The starting design is a 126-residue nanobody that sits against a mostly helical surface of the KH-like domain of the GTPase Der from Flavobacterium johnsoniae, touching it with all three CDR loops.

Target sequence: QRISTSKFNEYMLKVIEAYPPPAMKGKYVKIKYCMQLPTQTPQFVFFANLPQYVKEPYKRYLENKIRDNWDFAGVPIDIYIREK

Starting nanobody: AVQLQASGGGFVQPGGSLRLSCAASGFYFSVFDMGWFRQAPGKEREFVSAITSSLGRSYYADSVKGRFTISRDNSKNTVYLQMNSLRAEDTATYYCARLEPFQRDELGGVSGYAVWGQGTQVTVSS

The predicted pose of the binder on its target:
């Protein structure tokens, strides 16, 4: 399944707004853009100002919300956080 | 302000049906998991049903499977609980609740929920 960048941003940015990444060491972590990579397996990238501060519990939150809105049952997905 | 308002309770004969509604406001409803719980006098609040965000996958306590159906209408910010084949043991105050983020593992437990609606009474006369 391939999700358009516009659809993916529309939903996932609301997910992020509902619960933003926690601030780390007094610094705010922001994610303003995301997309599915053009790969054979489902891979998603989220662009953050401070990607090292987006930890595994937050990636799990994102994965749960991806699976809530799109059917990837039984399929592993990968989430990457990159510097914008 | 975040609010949940449950309604639709009442008196019903055994074998009857009721539909509960839970209207939500003050947050982006479609991205939250929602649950229904109930509490009979002298008992602890117990899980009835839950529905995950967006399109919604449904989960049920064993005692209500096959009789109750949870659903959501994201355009109306509302969760429903259709209760069929009601029994005397279904008599309770029913509460809707919003699951807190990161609490998906607690979907069926009271501790995962921090935003609760006012209860609506369901009484099944026997």
């Amino acid at each position: 399944q391939r999700i358009s960048t516009s659809k993916f941003n529309e939903y996932m940015l609301k997910v992020i707004e509902a619960y933003p990444p926690p601030a780390m060491k007094g610094k705010y972590v922001k994610i303003k853009y995301c997309m599915q990579l053009p790969t054979q397996t489902p891979q998603f990238v989220f662009f953050a100002n401070l990607p090292q501060y987006v930890k595994e519990p937050y990636k799990r939150y994102l994965e749960n919300k991806i699976r809530d809105n799109w059917d990837f049952a039984g399929v592993p997905i990968d989430i990457y956080i990159r510097e914008k | 302000a975040v609010q949940l308002q449950a309604s639709g309770g009442g008196f019903v004969q055994p074998g009857g049906s009721l539909r509960l509604s839970c209207a939500a406001s003050g947050f982006y409803f479609s991205v939250f998991d929602m649950g229904w719980f109930r509490q009979a006098p002298g008992k602890e609040r117990e899980f009835v049903s839950a529905i995950t965000s967006s399109l919604g996958r449904s989960y049920y306590a064993d005692s209500v499977k096959g009789r109750f159906t949870i659903s959501r209408d994201n355009s109306k910010n509302t969760v429903y609980l259709q209760m069929n084949s009601l029994r005397a043991e279904d008599t309770a105050t029913y509460y809707c609740a919003r699951l807190e983020p990161f609490q998906r593992d607690e979907l069926g437990g009271v501790s995962g929920y921090a935003v609760w609606g006012q209860g609506t009474q369901v009484t099944v006369s026997s």

Numbering runs sequentially along each chain, without an antibody scheme. CDR1 lies against target Y11, V15, A18 and K65, CDR2 gathers around target D68 and N69, and CDR3 reaches from target Y19 and Y61 to D68. The structures are computed, as is every verdict on whether a swap strengthens or weakens binding; nothing is measured. Each round makes one swap in the reference, the best nanobody so far.

## Round 1

Tighter or looser binding after R104F? Looser, by prediction. In CDR3, R104 forms a salt bridge with target D68, despite the like charge of target K65 nearby. The variant cannot be placed reliably, but phenylalanine has no charge to sustain that bridge.

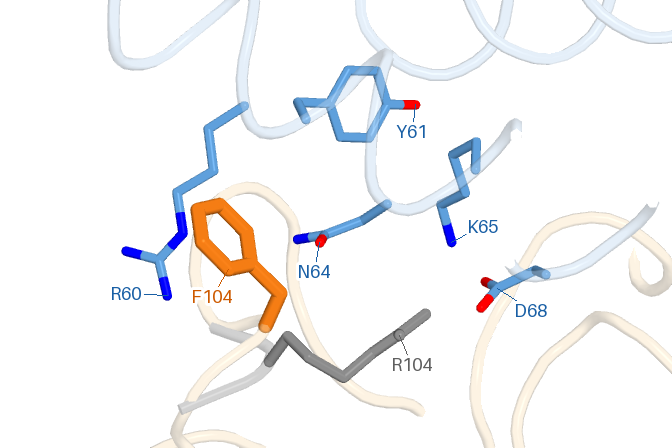
R104F overlaid on the reference pose, with the old side chain gray, the new one orange and target residues, including K65 and D68, blue. Here and below, any dashes link polar atoms that lie close in one sampled model; the description keeps to bonds found in a majority of the models.

## Round 2

What does S54V do to target engagement? It is expected to weaken it. In CDR2, S54 nestles against target Y11, D68 and N69 and hydrogen-bonds to N69. Branched valine may crowd this spot, though the variant's pose is uncertain.

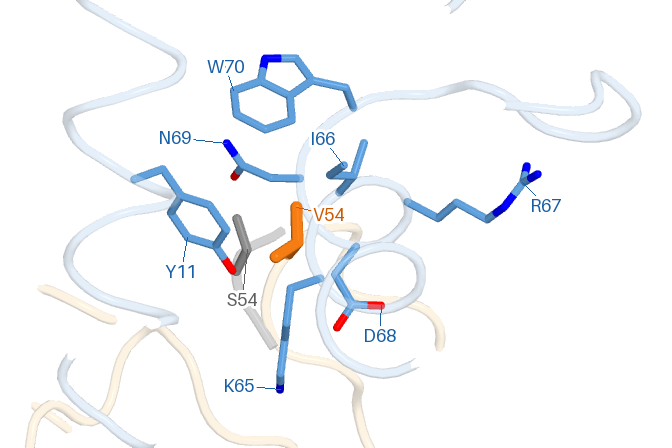
S54V overlaid on the reference pose, near target Y11, D68 and N69.

## Round 3

Is S30E harmful or helpful? Helpful, the prediction says. In CDR1, S30 only grazes target Y11. The longer, negative glutamate rests against that ring and forms a salt bridge with target K14, which plausibly explains the gain. Binder Y28 also gains a hydrogen bond to target E17. S30E joins the reference.

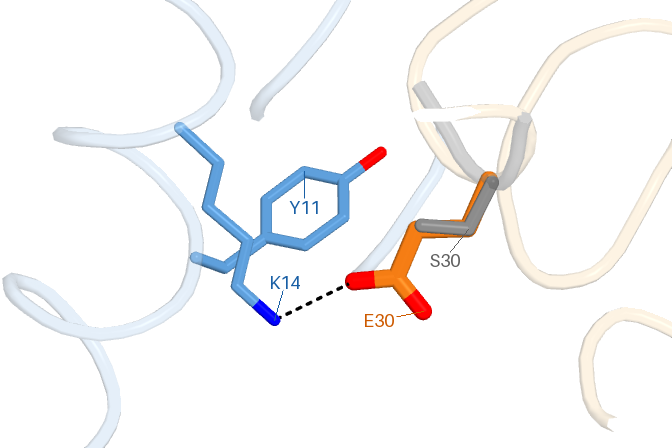
S30E with target Y11 and K14.

## Round 4

If the binder carries F102G, does binding get stronger? Yes, it is predicted to get much stronger. In CDR3, F102 lies against target Y19, P57, Y58 and Y61, while glycine merely brushes Y19 and Y61. Lost contacts do not explain a gain; perhaps the loop settles with less strain without the ring. The reference now carries S30E and F102G.

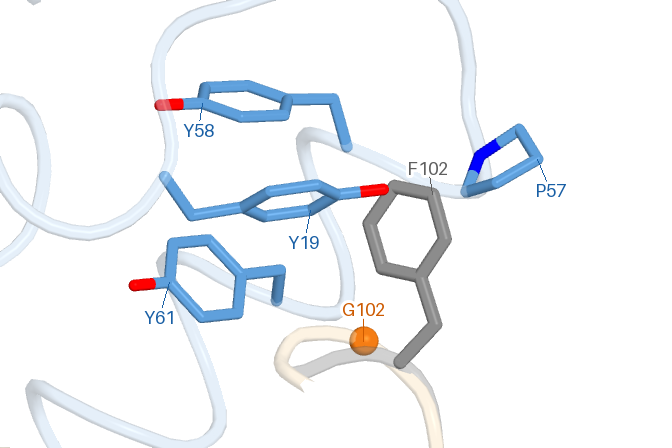
F102G with target Y19, P57, Y58 and Y61.

## Round 5

Which direction does binding move with D33Q? Sharply downward, as modelled. In CDR1, D33 makes a salt bridge with target K65 while sitting near the negative target D68. Neutral glutamine finds no steady partner. Binder S53 and S54 also lose contacts with D68, and new contacts elsewhere apparently fail to compensate.

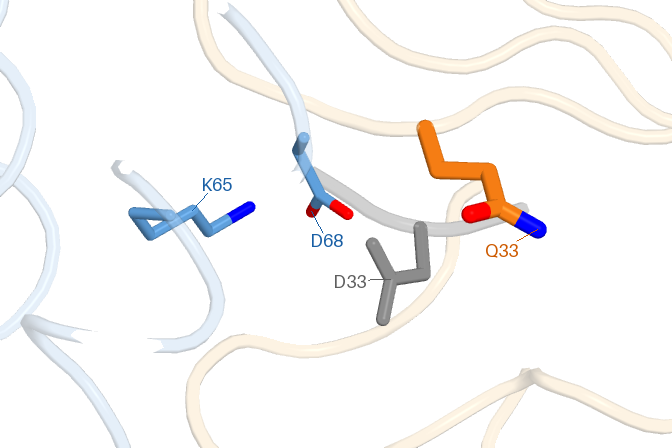
D33Q with target K65 and D68.

## Round 6

Tighter or looser after D33G? Predicted binding is far looser. Glycine hardly reaches target K65, and binder S54 slips off target D68. Removing the acid ends a like-charge encounter with D68, but the salt bridge seems worth much more than that relief.

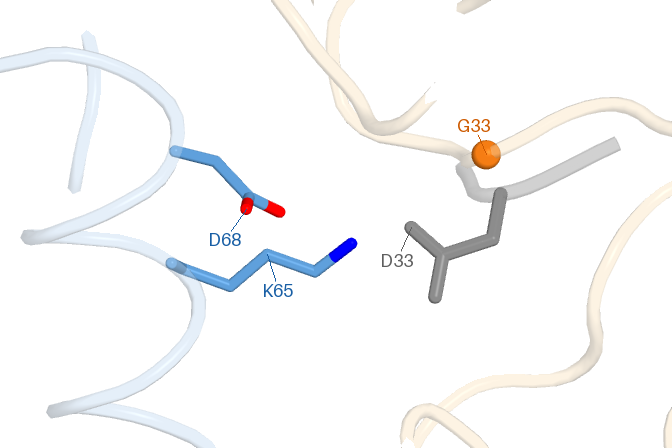
D33G with target K65 and D68.

## Round 7

What follows for engagement when R104F is made in the current reference? Much weaker engagement is predicted. Phenylalanine keeps arginine's contact with target N64 and adds target R60 and Y61, but gives up the salt bridge to target D68. Extra packing appears a poor substitute for that charge pair.

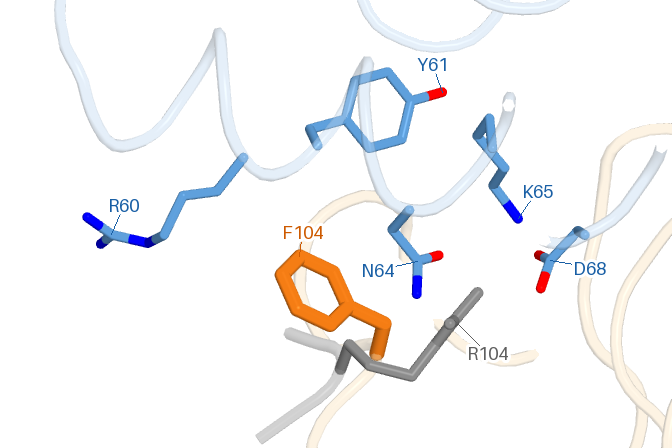
R104F with target R60, Y61, N64, K65 and D68.

## Round 8

Does S54R harm or help? It does considerable harm to modelled binding. Arginine touches target Y11, D68 and N69 as serine does, and keeps the hydrogen bond to N69, so these contacts leave the drop unexplained. Accommodating its bulk may be costly.

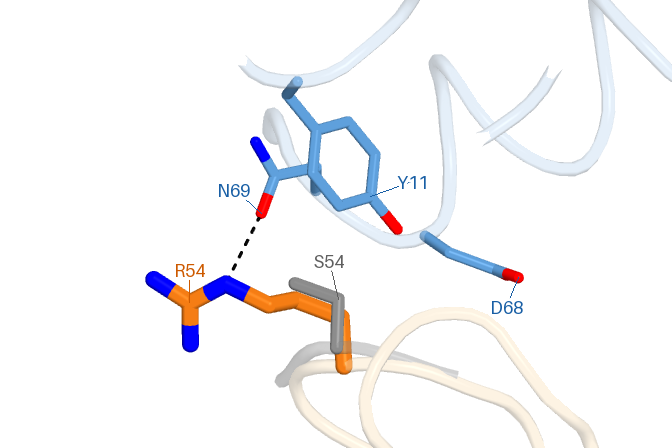
S54R with target Y11, D68 and N69.

## Round 9

Would R57F strengthen binding? No, it is expected to weaken it greatly. In CDR2, R57 offers target D68 another salt bridge, whereas phenylalanine makes no lasting contact. This again suggests that positive charge is useful beside this aspartate.

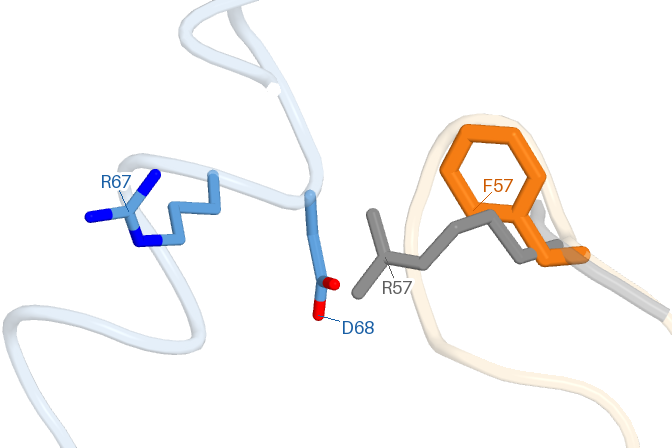
R57F with target R67 and D68.

## Round 10

Which way does binding go with D33N? Steeply down, by prediction. Asparagine hydrogen-bonds to target D68 in place of the bridge to target K65, and binder S53 loses its own bond to D68. Because asparagine is nearly aspartate's size, charge is probably what position 33 needs.

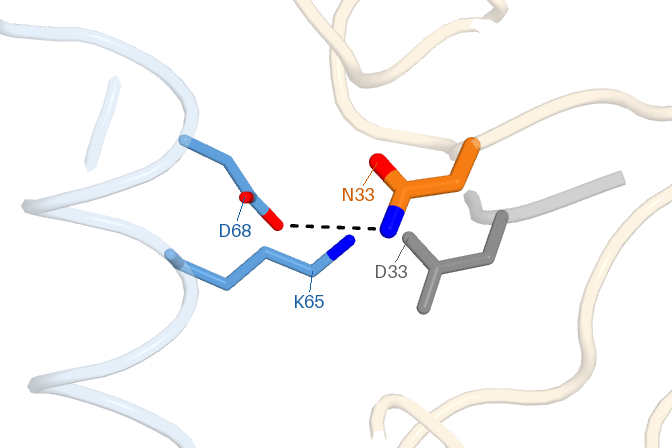
D33N with target K65 and D68.

## Round 11

Is binding tighter or looser with F32I? Much looser, as computed. In CDR1, F32 rests on target A18. Branched isoleucine may be unable to replace the flat ring over that small side chain, but there is no dependable pose to confirm it.

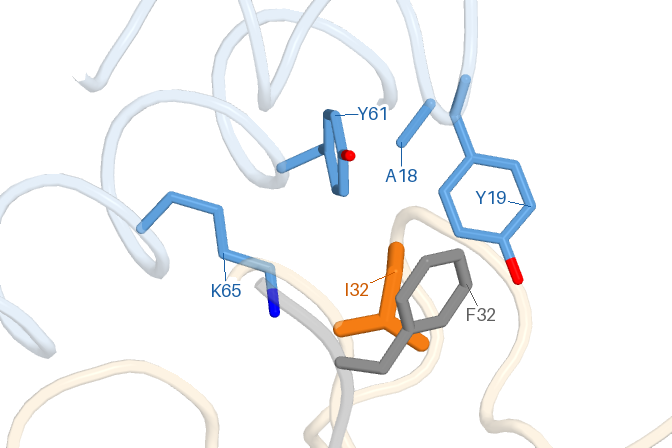
F32I with target A18, Y19, Y61 and K65.

## Round 12

How should D33R affect engagement? The forecast is a large loss. Arginine forms a salt bridge with target D68 instead of target K65, while binder S53 loses its original hydrogen bond to D68 and binder S54 comes away from target D68 and N69. A bridge to D68 seems useful only from a suitable position.

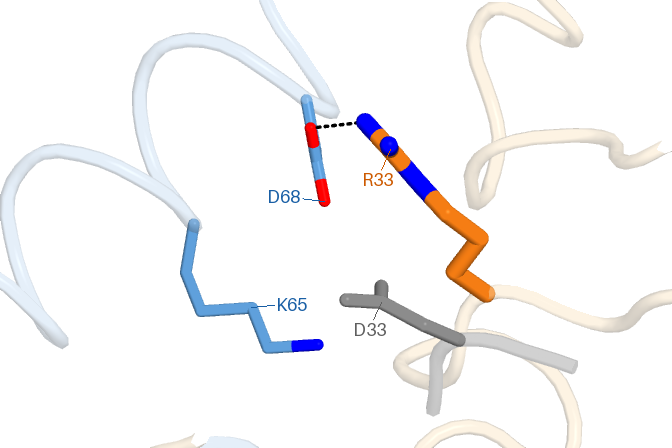
D33R with target K65 and D68.

## Round 13

Is S54N harmful or helpful? Very harmful, in the prediction. Asparagine preserves the hydrogen bond to target N69 but no longer lies against target Y11 or D68. Polarity alone apparently does not make a larger residue fit.

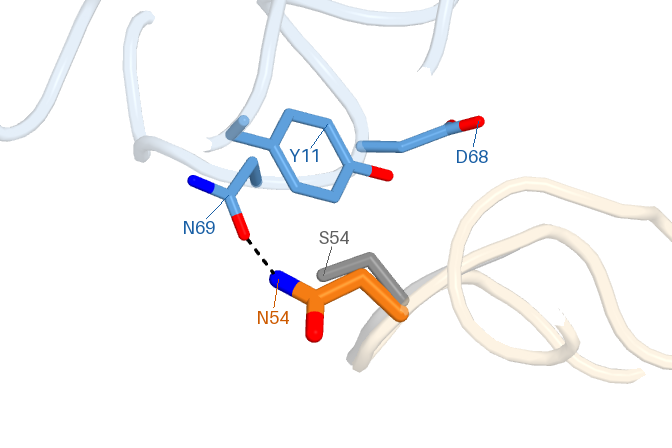
S54N with target Y11, D68 and N69.

## Round 14

With S54H, does the binder hold on more strongly? No, its computed binding is far weaker. Where the variant sits is unclear, but histidine's ring may be too large for serine's place among target Y11, D68 and N69.

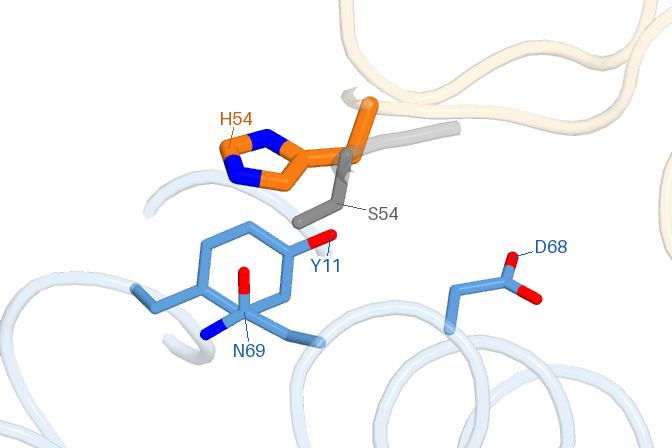
S54H with target Y11, D68 and N69.

## Round 15

Where does S53I take binding? Far downward, as modelled. In CDR2, S53 hydrogen-bonds to target D68. Isoleucine removes the hydroxyl and adds nonpolar bulk, a likely mismatch beside an acid, though no trustworthy pose emerges.

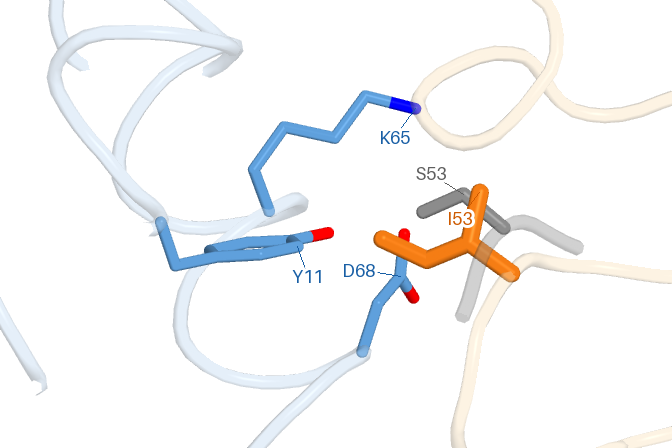
S53I with target Y11, K65 and D68.

## Round 16

Tighter or looser after S53K? Much looser is the prediction. Lysine could in principle pair with target D68, but may be too long to replace serine's close hydrogen bond. This variant's placement is also unresolved.

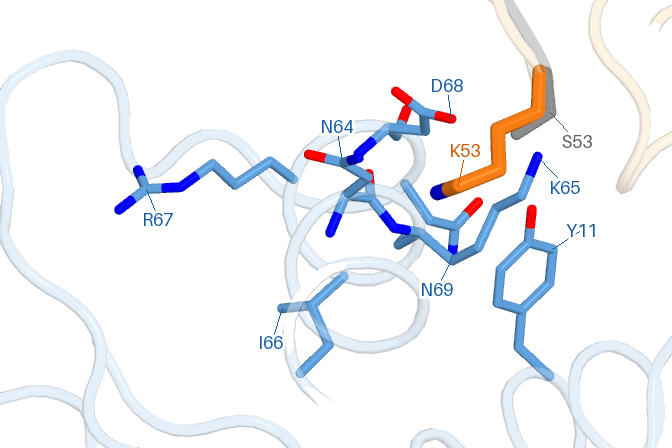
S53K overlaid on the reference pose, near target Y11, K65 and D68.

## Round 17

What is the consequence of S54G for engagement? Stronger engagement is expected. Glycine gives up serine's packing and its bond to target N69, and its backbone hydrogen-bonds to target Y11. Binder E30 gains a backbone bond to Y11 too, while binder Y28 and V31 settle against target K14. Removing the side chain may let both loops seat better. S54G enters the reference.

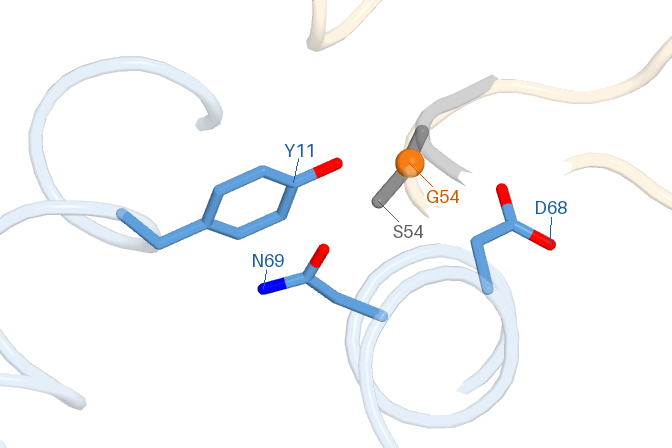
S54G with target Y11, D68 and N69.

## Round 18

Does G102Y harm or help? It harms predicted binding. Tyrosine leans on target Y19, which glycine only skims, but binder S53 loses a hydrogen bond to target K65. As with phenylalanine, a ring here may cost more in overall fit than it earns locally. Glycine stays.

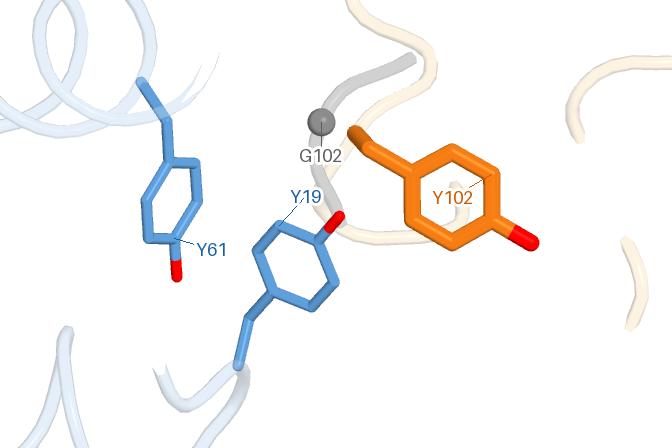
G102Y with target Y19 and Y61.

## What does this target want from a binder?

The best design of the series carries S30E, S54G and F102G. It ranks far above the start in predicted binding, and its interface is modelled with confidence.

Its sequence: AVQLQASGGGFVQPGGSLRLSCAASGFYFEVFDMGWFRQAPGKEREFVSAITSGLGRSYYADSVKGRFTISRDNSKNTVYLQMNSLRAEDTATYYCARLEPGQRDELGGVSGYAVWGQGTQVTVSS

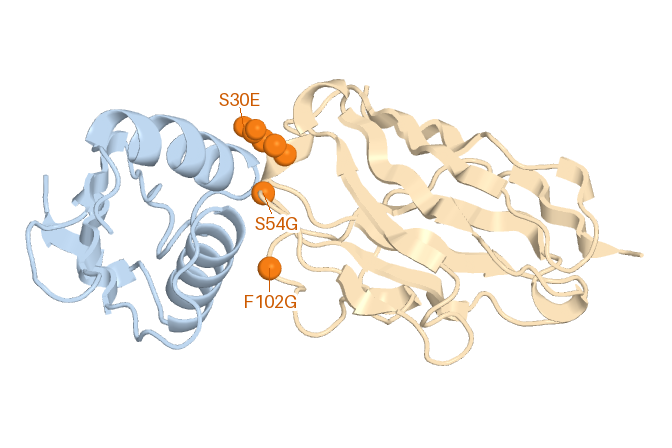
The whole final complex, with the target pale blue, the binder pale orange and the changes S30E, S54G and F102G as orange spheres.

The predictions favor well-placed charges on the binder: glutamate at 30 for target K14, aspartate at 33 for target K65, and arginine at 104 for target D68. They also prefer arginine to phenylalanine at 57, although its bridge to D68 is not among the final contacts.

Around these charges, binder Y28 meets target K14 and E17, binder V31 covers target Y11, K14 and V15, binder L55 touches target D68 and N69, and binder P101 rests on target Y19. None of those four is varied here. Binder position 32, over target A18, does much better with phenylalanine than with isoleucine.

Elsewhere in the binder the predictions favor small residues: serine at 53 to hydrogen-bond with target K65 and D68, and glycine at 54 and 102. They argue against neutralizing or reversing the charge at 33, trading either arginine for phenylalanine, adding bulk at 53 or 54, and placing an aromatic ring at 102, even though it touches more of the target.